User: The target is a RelE/StbE family addiction module toxin from the Terrabacteria group: MDYKIEFSKKAKKQFKSLPKLFQERLAPQINALASNPRPRGSIQLSGVEEDVYRIRVGDYRIVYEIYDKILLVWIIEMGHRREVYRKK

The starting antibody Fv is: VH: QVQLVQSGAEVKKPGSSVKVSCKASGYTFNIRSINWVRQAPGQGLEWIGQIHTNFAVTNYNAKFQGRVTITVDKSTTTAYMELSSLRSEDTAVYFCAGYVFSAGQDVRLYWGQGTTVTVSS VL: DIQMTQSPSSLSASVGDRVTITCKASQDIGKYLAWYQQKPGKAPKFLIYYASRRVWGVPDRFSGSGSGTDFTLTISSLQPEDFATYFCQQNYKKTRTFGQGTKLEIK

Backbone model:
């Protein structure tokens, strides 16, 4: 039972802007969501919707949404934790 | 800011259908889901269903399964709720509510003004 | 189906009172419980989500607690504008169910 992985326009841009070494580190973690969209260590972010999650790889985070009815993982955004806080 | 404007009041005969619209306006359409809730005169709130605007995934209250269809038209930023095989007990005010999930995980729920649907012979 | 039962169905209280409204779910819903306020002729107002998280702009006198099956909404010092009907709503998984409502009347 494999989920399809799709990226938002924002997430595509964020991923492409990462140094290649970090792309290579993050890609396997994102791809693993296809077979296990709720891995150990994932954190549910929504208090009113149960399907928005975050996983972390080092100081990077990946925020995604799960659509079980259509077997889809939608990558909403990603980035370095410190960079996100600084921009806000 | 987001505003939800619903279509006007409807008077319907039993056995017919009604389609209520809920148009989002304001700054960008950031609504993650549109929920439909109704309230019969003197009664409590009843959830009808929802649509997630991303990919149009729907969830319905089992009571309405088979007679309700919720859709979204992204080009007009409008959601629709169609209820078929109307009966007198479907007389109610129908509300749409848009759920917005903002940066920092703040939650906002915006309500339409309500649409009165009266089912009578 | 997840059923939500509120208590009491109605209550009367005076300005300044501490008011407690309870909501019981027919099964474990974790913390996926919301509270709404509704005044006659108006759309409901979102107060609390995830059992205890106050929606932005909601006065501090409103608080929520509970998990699993038993939940509470508390108004610590009742104000005249708090006269309304209060609804809990489960939002566990893909369904939503409202409680029957609690009408709060001011003496």

How does it sit?

Expert: Heavy Phe55 covers a hydrophobic target patch of Tyr67, Ile70, Leu72 and Trp74, while both chains meet the target loop from Gln44 to Asp51. All structures and outcomes here are computed, not measured. Numbering is sequential along each chain; antibody residues are marked heavy or light, and the rest are the target's.

User: What about heavy phenylalanine 55 to glycine, heavy tyrosine 99 to asparagine and light tyrosine 32 to arginine?

Expert: These rings touch, respectively, the patch, Val48 and Glu49, and Gln44 and Gly47. The variant ranks far lower. No reliable pose emerges, plausibly because so much aromatic packing disappears.

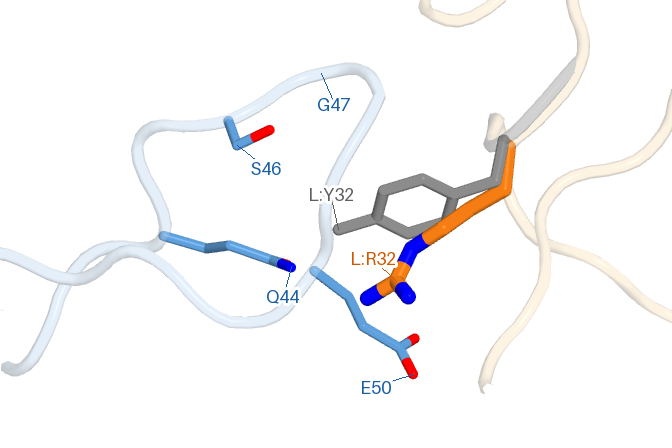
Light tyrosine 32 (gray) to arginine (orange), overlaid on the earlier pose, with target Gln44 and Gly47 (blue). Each close-up shows one of several predicted models, with close polar atoms joined by dashes; the text counts only contacts that most of the models share.

User: Heavy glutamine 105 to isoleucine, with light tyrosine 32 to serine?

Expert: The glutamine grazes Leu45; the tyrosine hydrogen-bonds to Gln44. Computed binding holds roughly level. Neither replacement keeps a contact, though heavy Val107 reaches Val48, perhaps compensating.

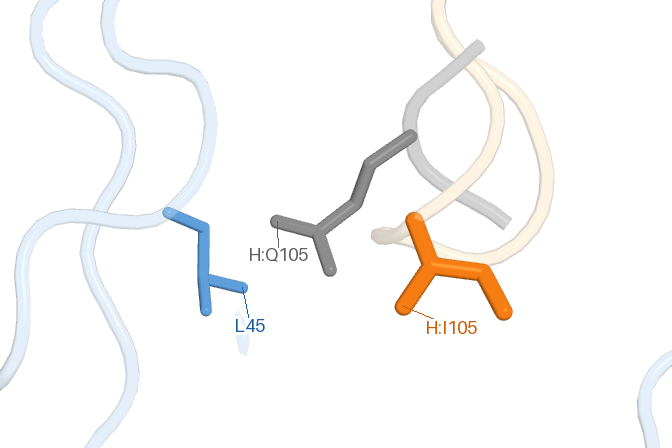
Heavy glutamine 105 to isoleucine, with target Leu45.

User: Heavy tyrosine 99 to leucine, light asparagine 91 to serine and light lysine 93 to asparagine?

Expert: Only the tyrosine makes substantial contact, with Val48 and Glu49. The ranking hardly moves. Leucine lies against Glu49 and Glu50, and serine takes over light Arg96's bond to the Val48 backbone, apparently an even trade.

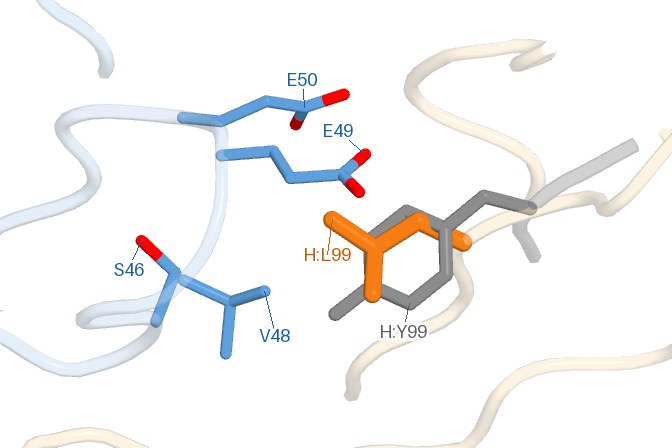
Heavy tyrosine 99 to leucine, with target Val48, Glu49 and Glu50.

User: Heavy phenylalanine 55 to proline and heavy glutamine 105 to glutamate?

Expert: The ring covers the patch, and the glutamine skims Leu45. Predicted binding is weaker. The pose is uncertain, so poorer patch coverage is only a guess.

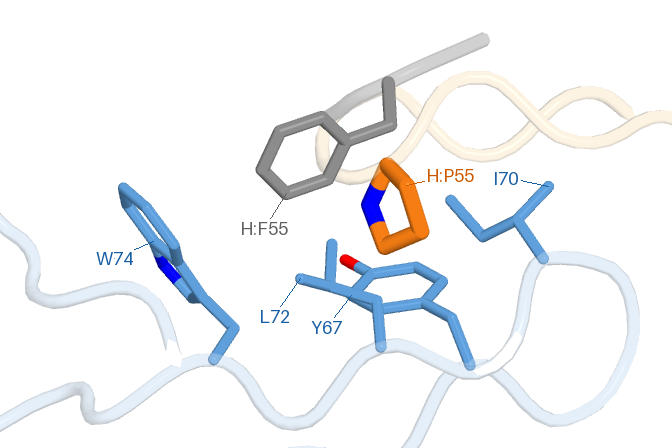
Heavy phenylalanine 55 to proline, overlaid on the earlier pose, with target Tyr67 and Trp74.

User: Heavy alanine 103 to glutamate, with light tyrosine 32 to serine?

Expert: The alanine brushes Lys88; the tyrosine meets Gln44 and Gly47. The predicted effect is about neutral. Glutamate pairs with Arg61, possibly offset by repulsion from Glu77 and the loss of light Lys94's salt bridge to Asp51.

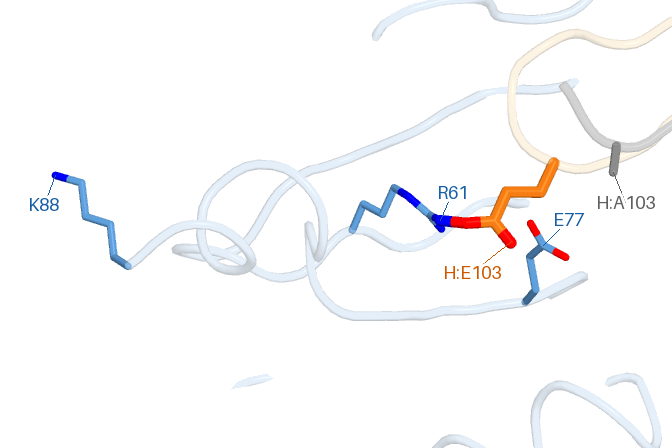
Heavy alanine 103 to glutamate, with target Arg61 and Glu77.

User: In the heavy chain, arginine 32 to glycine, phenylalanine 55 to histidine and asparagine 59 to glycine?

Expert: The arginine pairs with Glu65, the phenylalanine covers the patch, and the asparagine grazes Lys69. The predicted loss is large, with no dependable pose. Removing a salt bridge while making the patch contact more polar may explain it.

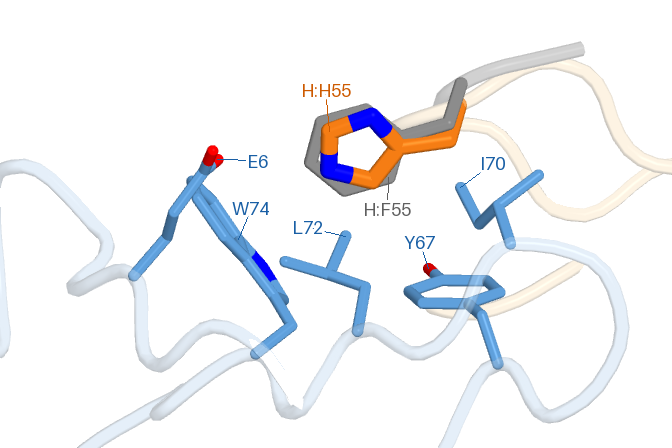
Heavy phenylalanine 55 to histidine, with target Tyr67, Leu72 and Trp74.

User: Heavy alanine 103 to methionine and light asparagine 91 to glycine?

Expert: The alanine only skims Lys88, and the asparagine Gly47 and Val48. This variant ranks higher and becomes the baseline. Methionine reaches Tyr85 and heavy Phe101 meets Leu45, suggesting that added hydrophobic contact helps.

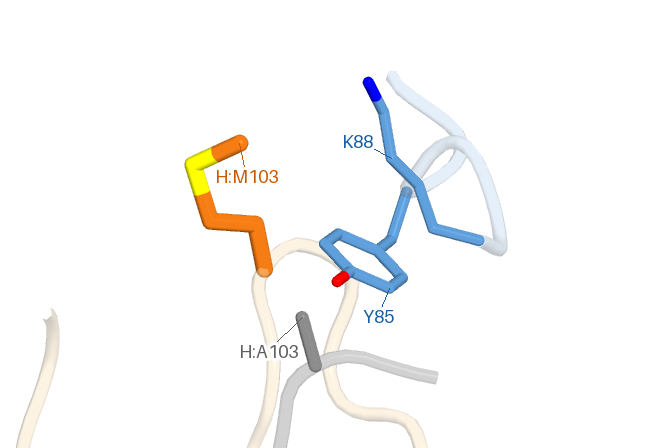
Heavy alanine 103 to methionine, with target Tyr85 and Lys88.

User: Heavy asparagine 54 to aspartate, heavy phenylalanine 55 to valine and light tyrosine 32 to tryptophan?

Expert: The asparagine borders the patch that the phenylalanine covers, and the tyrosine now rests on Gln44 and Glu50. Computed binding goes up sharply, and all three carry forward.

Aspartate hydrogen-bonds to Trp74, valine retains Tyr67, Leu72 and Trp74, and tryptophan spans Gln44 and Gly47 through Glu50. Heavy Met103 shifts from Tyr85 to Glu77 and Met78. The broader ring and new bonds probably help, though no mutation is tested alone.

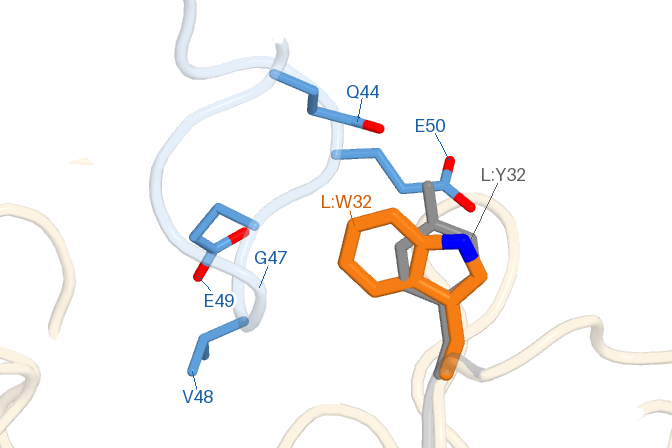
Light tyrosine 32 to tryptophan, the old binder overlaid on the new pose, with target Gln44 and Gly47 through Glu50.

User: Heavy aspartate 54 to tryptophan, heavy glycine 104 to leucine and light glycine 91 to arginine?

Expert: The aspartate bonds to Trp74; the glycines graze Val84 and Glu50. The predicted effect is negative. Tryptophan touches Trp74 without bonding, and heavy Thr58 loses its bond to Lys69, seemingly outweighing leucine's packing against Val84.

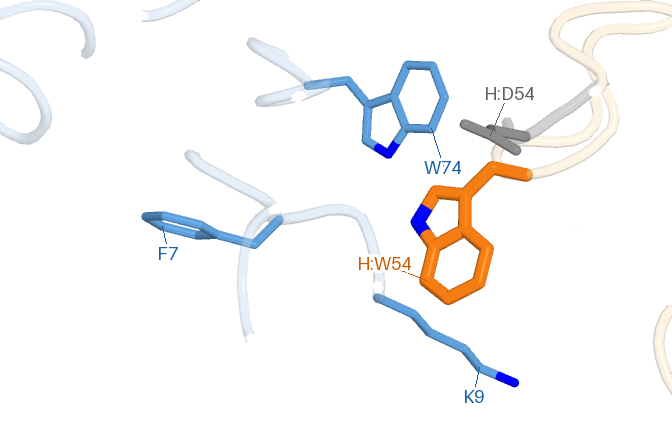
Heavy aspartate 54 to tryptophan, with target Trp74.

User: Heavy methionine 103 to phenylalanine and light tryptophan 32 to arginine?

Expert: The methionine nestles among Arg61, Val63, Glu77, Met78 and Val84; the tryptophan spans the loop. Computed binding goes down. Phenylalanine keeps most contacts, but arginine only bonds to Gln44, so reduced loop coverage is the likelier cause.

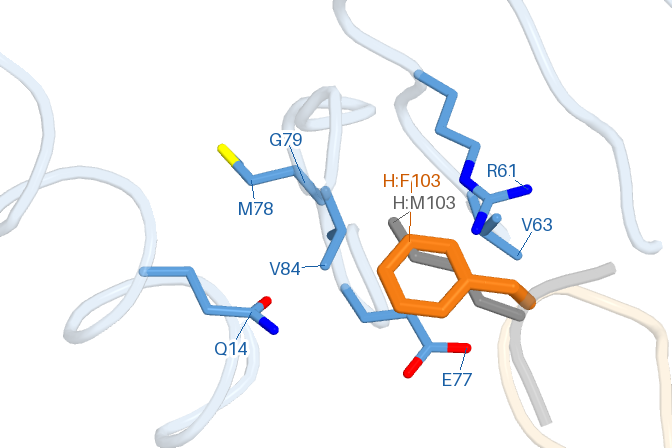
Heavy methionine 103 to phenylalanine, with target Arg61, Val63 and Met78.

User: Heavy phenylalanine 29 to glutamate, heavy asparagine 30 to aspartate and light glycine 91 to asparagine?

Expert: Both heavy residues brush Lys10, and the glycine skims Glu50. A predicted gain makes this the baseline. Aspartate forms a salt bridge with Lys10, and the restored asparagine bonds to the Val48 backbone. Either could contribute, while glutamate still scarcely reaches Lys10.

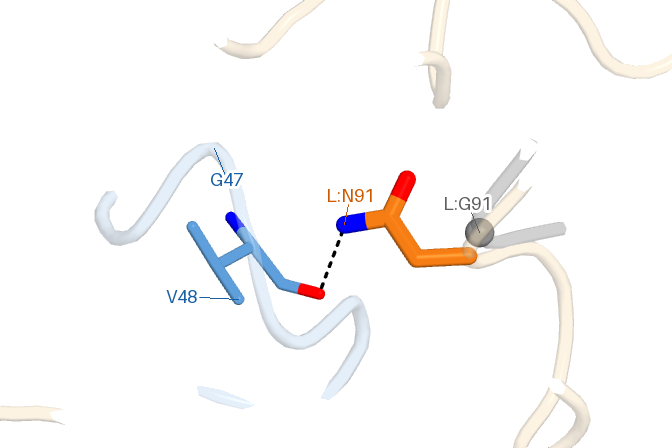
Light glycine 91 to asparagine, with target Gly47 and Val48.

User: Heavy glycine 104 to serine, light asparagine 91 to serine and light arginine 96 to lysine?

Expert: The glycine grazes Val84 and Tyr85. Both light residues bond to the Val48 backbone, and the arginine also pairs with Glu49. The variant ranks lower. Those polar links vanish, suggesting that lysine's charge cannot replace arginine's forked hydrogen-bonding group.

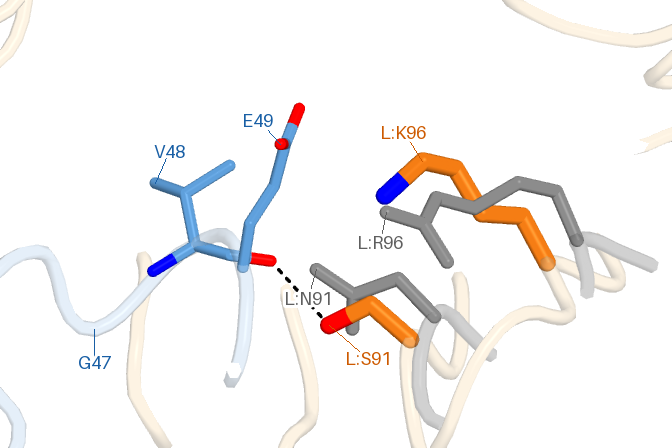
Light arginine 96 to lysine and asparagine 91 to serine, with target Val48 and Glu49.

User: In the light chain, asparagine 91 to isoleucine, tyrosine 92 to arginine and lysine 94 to tyrosine?

Expert: The originals engage Val48, Glu50 and Asp51, respectively. Predicted binding is essentially unchanged, and the baseline stays. Isoleucine rests on Val48, arginine pairs with Glu50 and tyrosine meets Lys69, perhaps balancing the lost bonds.

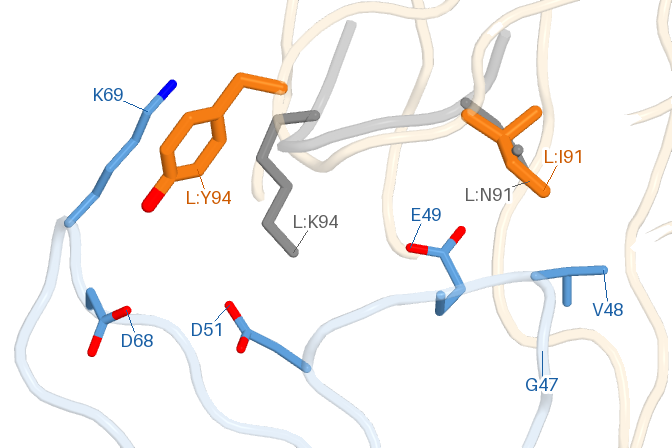
Light lysine 94 to tyrosine and asparagine 91 to isoleucine, with target Val48, Asp51 and Lys69.

User: In the heavy chain, threonine 53 to proline, valine 55 to isoleucine and tyrosine 99 to leucine?

Expert: The threonine has no lasting contact, the valine sits on the patch, and the tyrosine bonds to Ser46 while touching Val48 and Glu49. Computed binding goes down steeply. Isoleucine keeps the patch, but leucine merely grazes Glu49. That loss may matter, as may proline's backbone constraint.

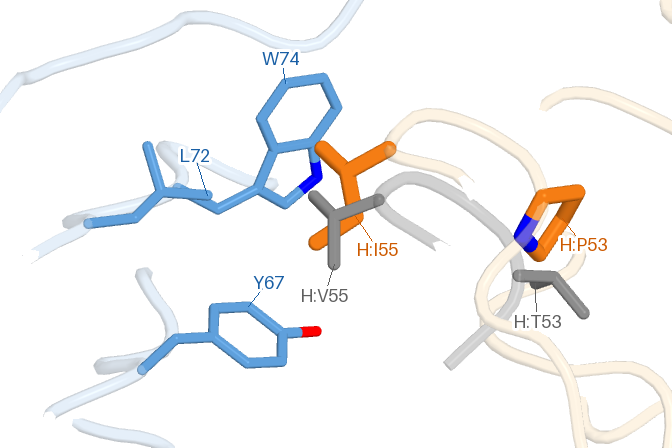
Heavy valine 55 to isoleucine and threonine 53 to proline, with target Tyr67, Leu72 and Trp74.

User: In the heavy chain, aspartate 30 to proline, valine 55 to proline and glutamine 105 to glutamate?

Expert: The aspartate pairs with Lys10, the valine meets the patch, and the glutamine has no stable partner. Predicted binding is much weaker. Heavy Glu29 takes over Lys10 but sits near the like-charged Glu77. Heavy Pro55 holds the patch, yet heavy Asp54 loses its Trp74 bond, possibly through loop distortion.

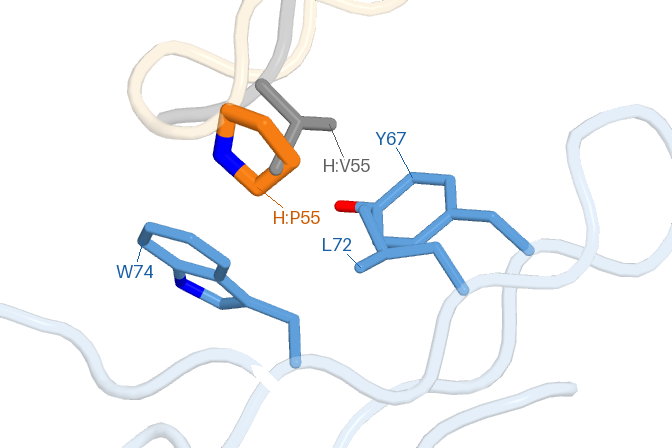
Heavy valine 55 to proline, with target Tyr67, Leu72 and Trp74.

User: Heavy glutamate 29 to threonine and light tyrosine 50 to threonine?

Expert: The glutamate skims Lys10; the tyrosine lies against Gly47. The result is a predicted loss. Neither threonine makes firm contact, and heavy Tyr99 loses its Ser46 bond. A flat ring probably covers glycine's exposed backbone better.

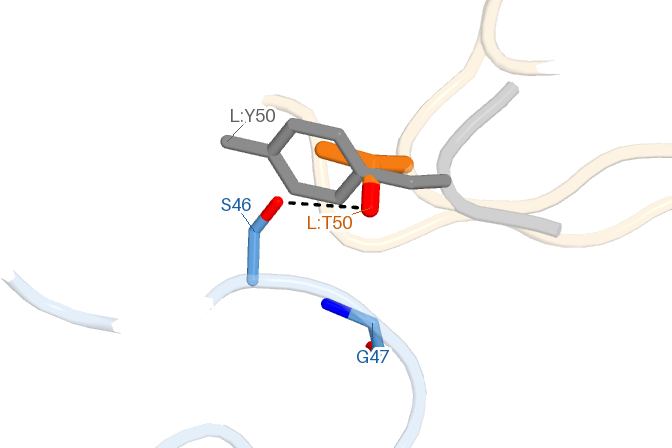
Light tyrosine 50 to threonine, with target Ser46 and Gly47.

User: In the heavy chain, aspartate 30 to tyrosine, serine 102 to tyrosine and glutamine 105 to tryptophan?

Expert: The aspartate pairs with Lys10, the serine bonds to Glu77, and the glutamine is unengaged. The predicted effect is negative. Heavy Tyr102 reaches Tyr85 and Lys87, apparently too little to repay both lost polar links.

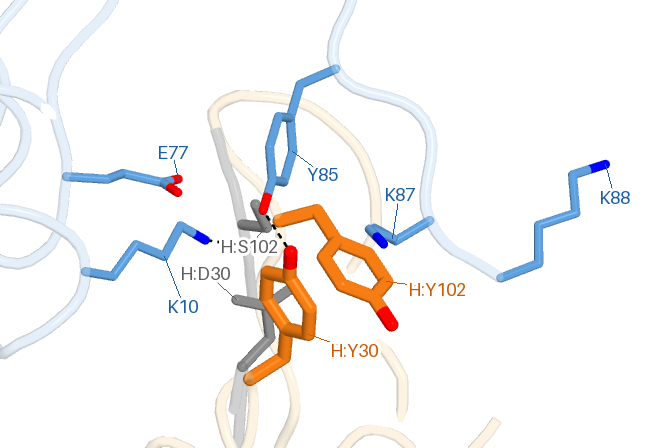
Heavy serine 102 and aspartate 30, each to tyrosine, with target Lys10, Glu77 and Tyr85.

User: In the heavy chain, valine 55 to tyrosine, threonine 58 to glutamate and aspartate 106 to tryptophan?

Expert: The valine occupies the patch, the threonine's backbone bonds to Lys69, and the aspartate lacks a steady contact. This variant ranks far lower. Tyrosine trades Tyr67 for Ile70, glutamate keeps the backbone bond, and tryptophan meets Lys88. Heavy Tyr99 and light Asn91 lose their bonds to the loop, so the added bulk may shift the antibody.

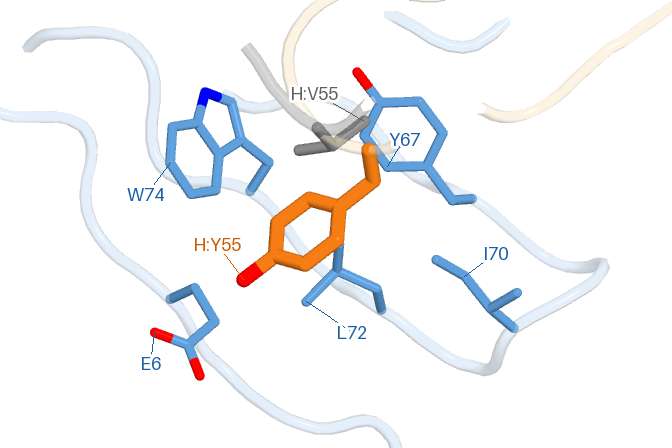
Heavy valine 55 to tyrosine, with target Tyr67, Ile70 and Trp74.

User: Which design is best overall?

Expert: The current baseline, which ranks far higher than the start. It carries heavy Glu29, Asp30, Asp54, Val55 and Met103, plus light Trp32, with light Asn91 restored: VH: QVQLVQSGAEVKKPGSSVKVSCKASGYTEDIRSINWVRQAPGQGLEWIGQIHTDVAVTNYNAKFQGRVTITVDKSTTTAYMELSSLRSEDTAVYFCAGYVFSMGQDVRLYWGQGTTVTVSS VL: DIQMTQSPSSLSASVGDRVTITCKASQDIGKWLAWYQQKPGKAPKFLIYYASRRVWGVPDRFSGSGSGTDFTLTISSLQPEDFATYFCQQNYKKTRTFGQGTKLEIK

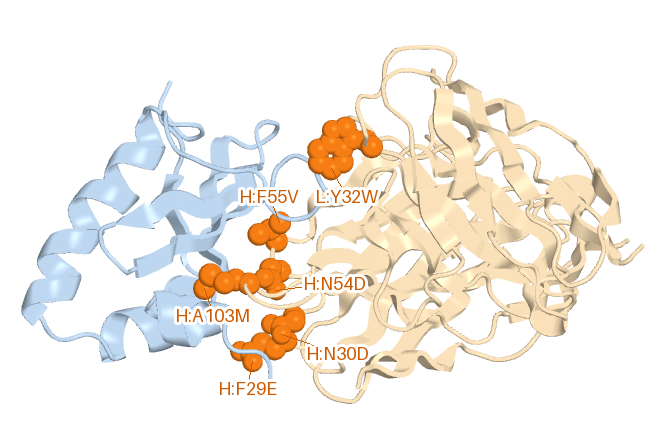
The final complex, target pale blue and binder pale orange, with side chains that differ from the start as orange spheres.

User: What does this target want from a binder?

Expert: Along the target's Gln44 to Asp51 loop, the predictions favor aromatic cover from light Trp32, light Tyr50 and heavy Tyr99, with hydrogen bonds from light Asn91 and light Arg96. At the Trp74 patch, they favor compact, hydrophobic heavy Val55 beside a hydrogen-bond acceptor, heavy Asp54. Elsewhere they favor flexible heavy Met103 against Val63 and Met78, and complementary charges: heavy Asp30 for Lys10 and heavy Arg32 for Glu65.

They disfavor prolines at heavy 53 or 55, trading polar links for bulk, and stripping several rings at once. Because the mutations come in groups, each single-position preference remains an inference.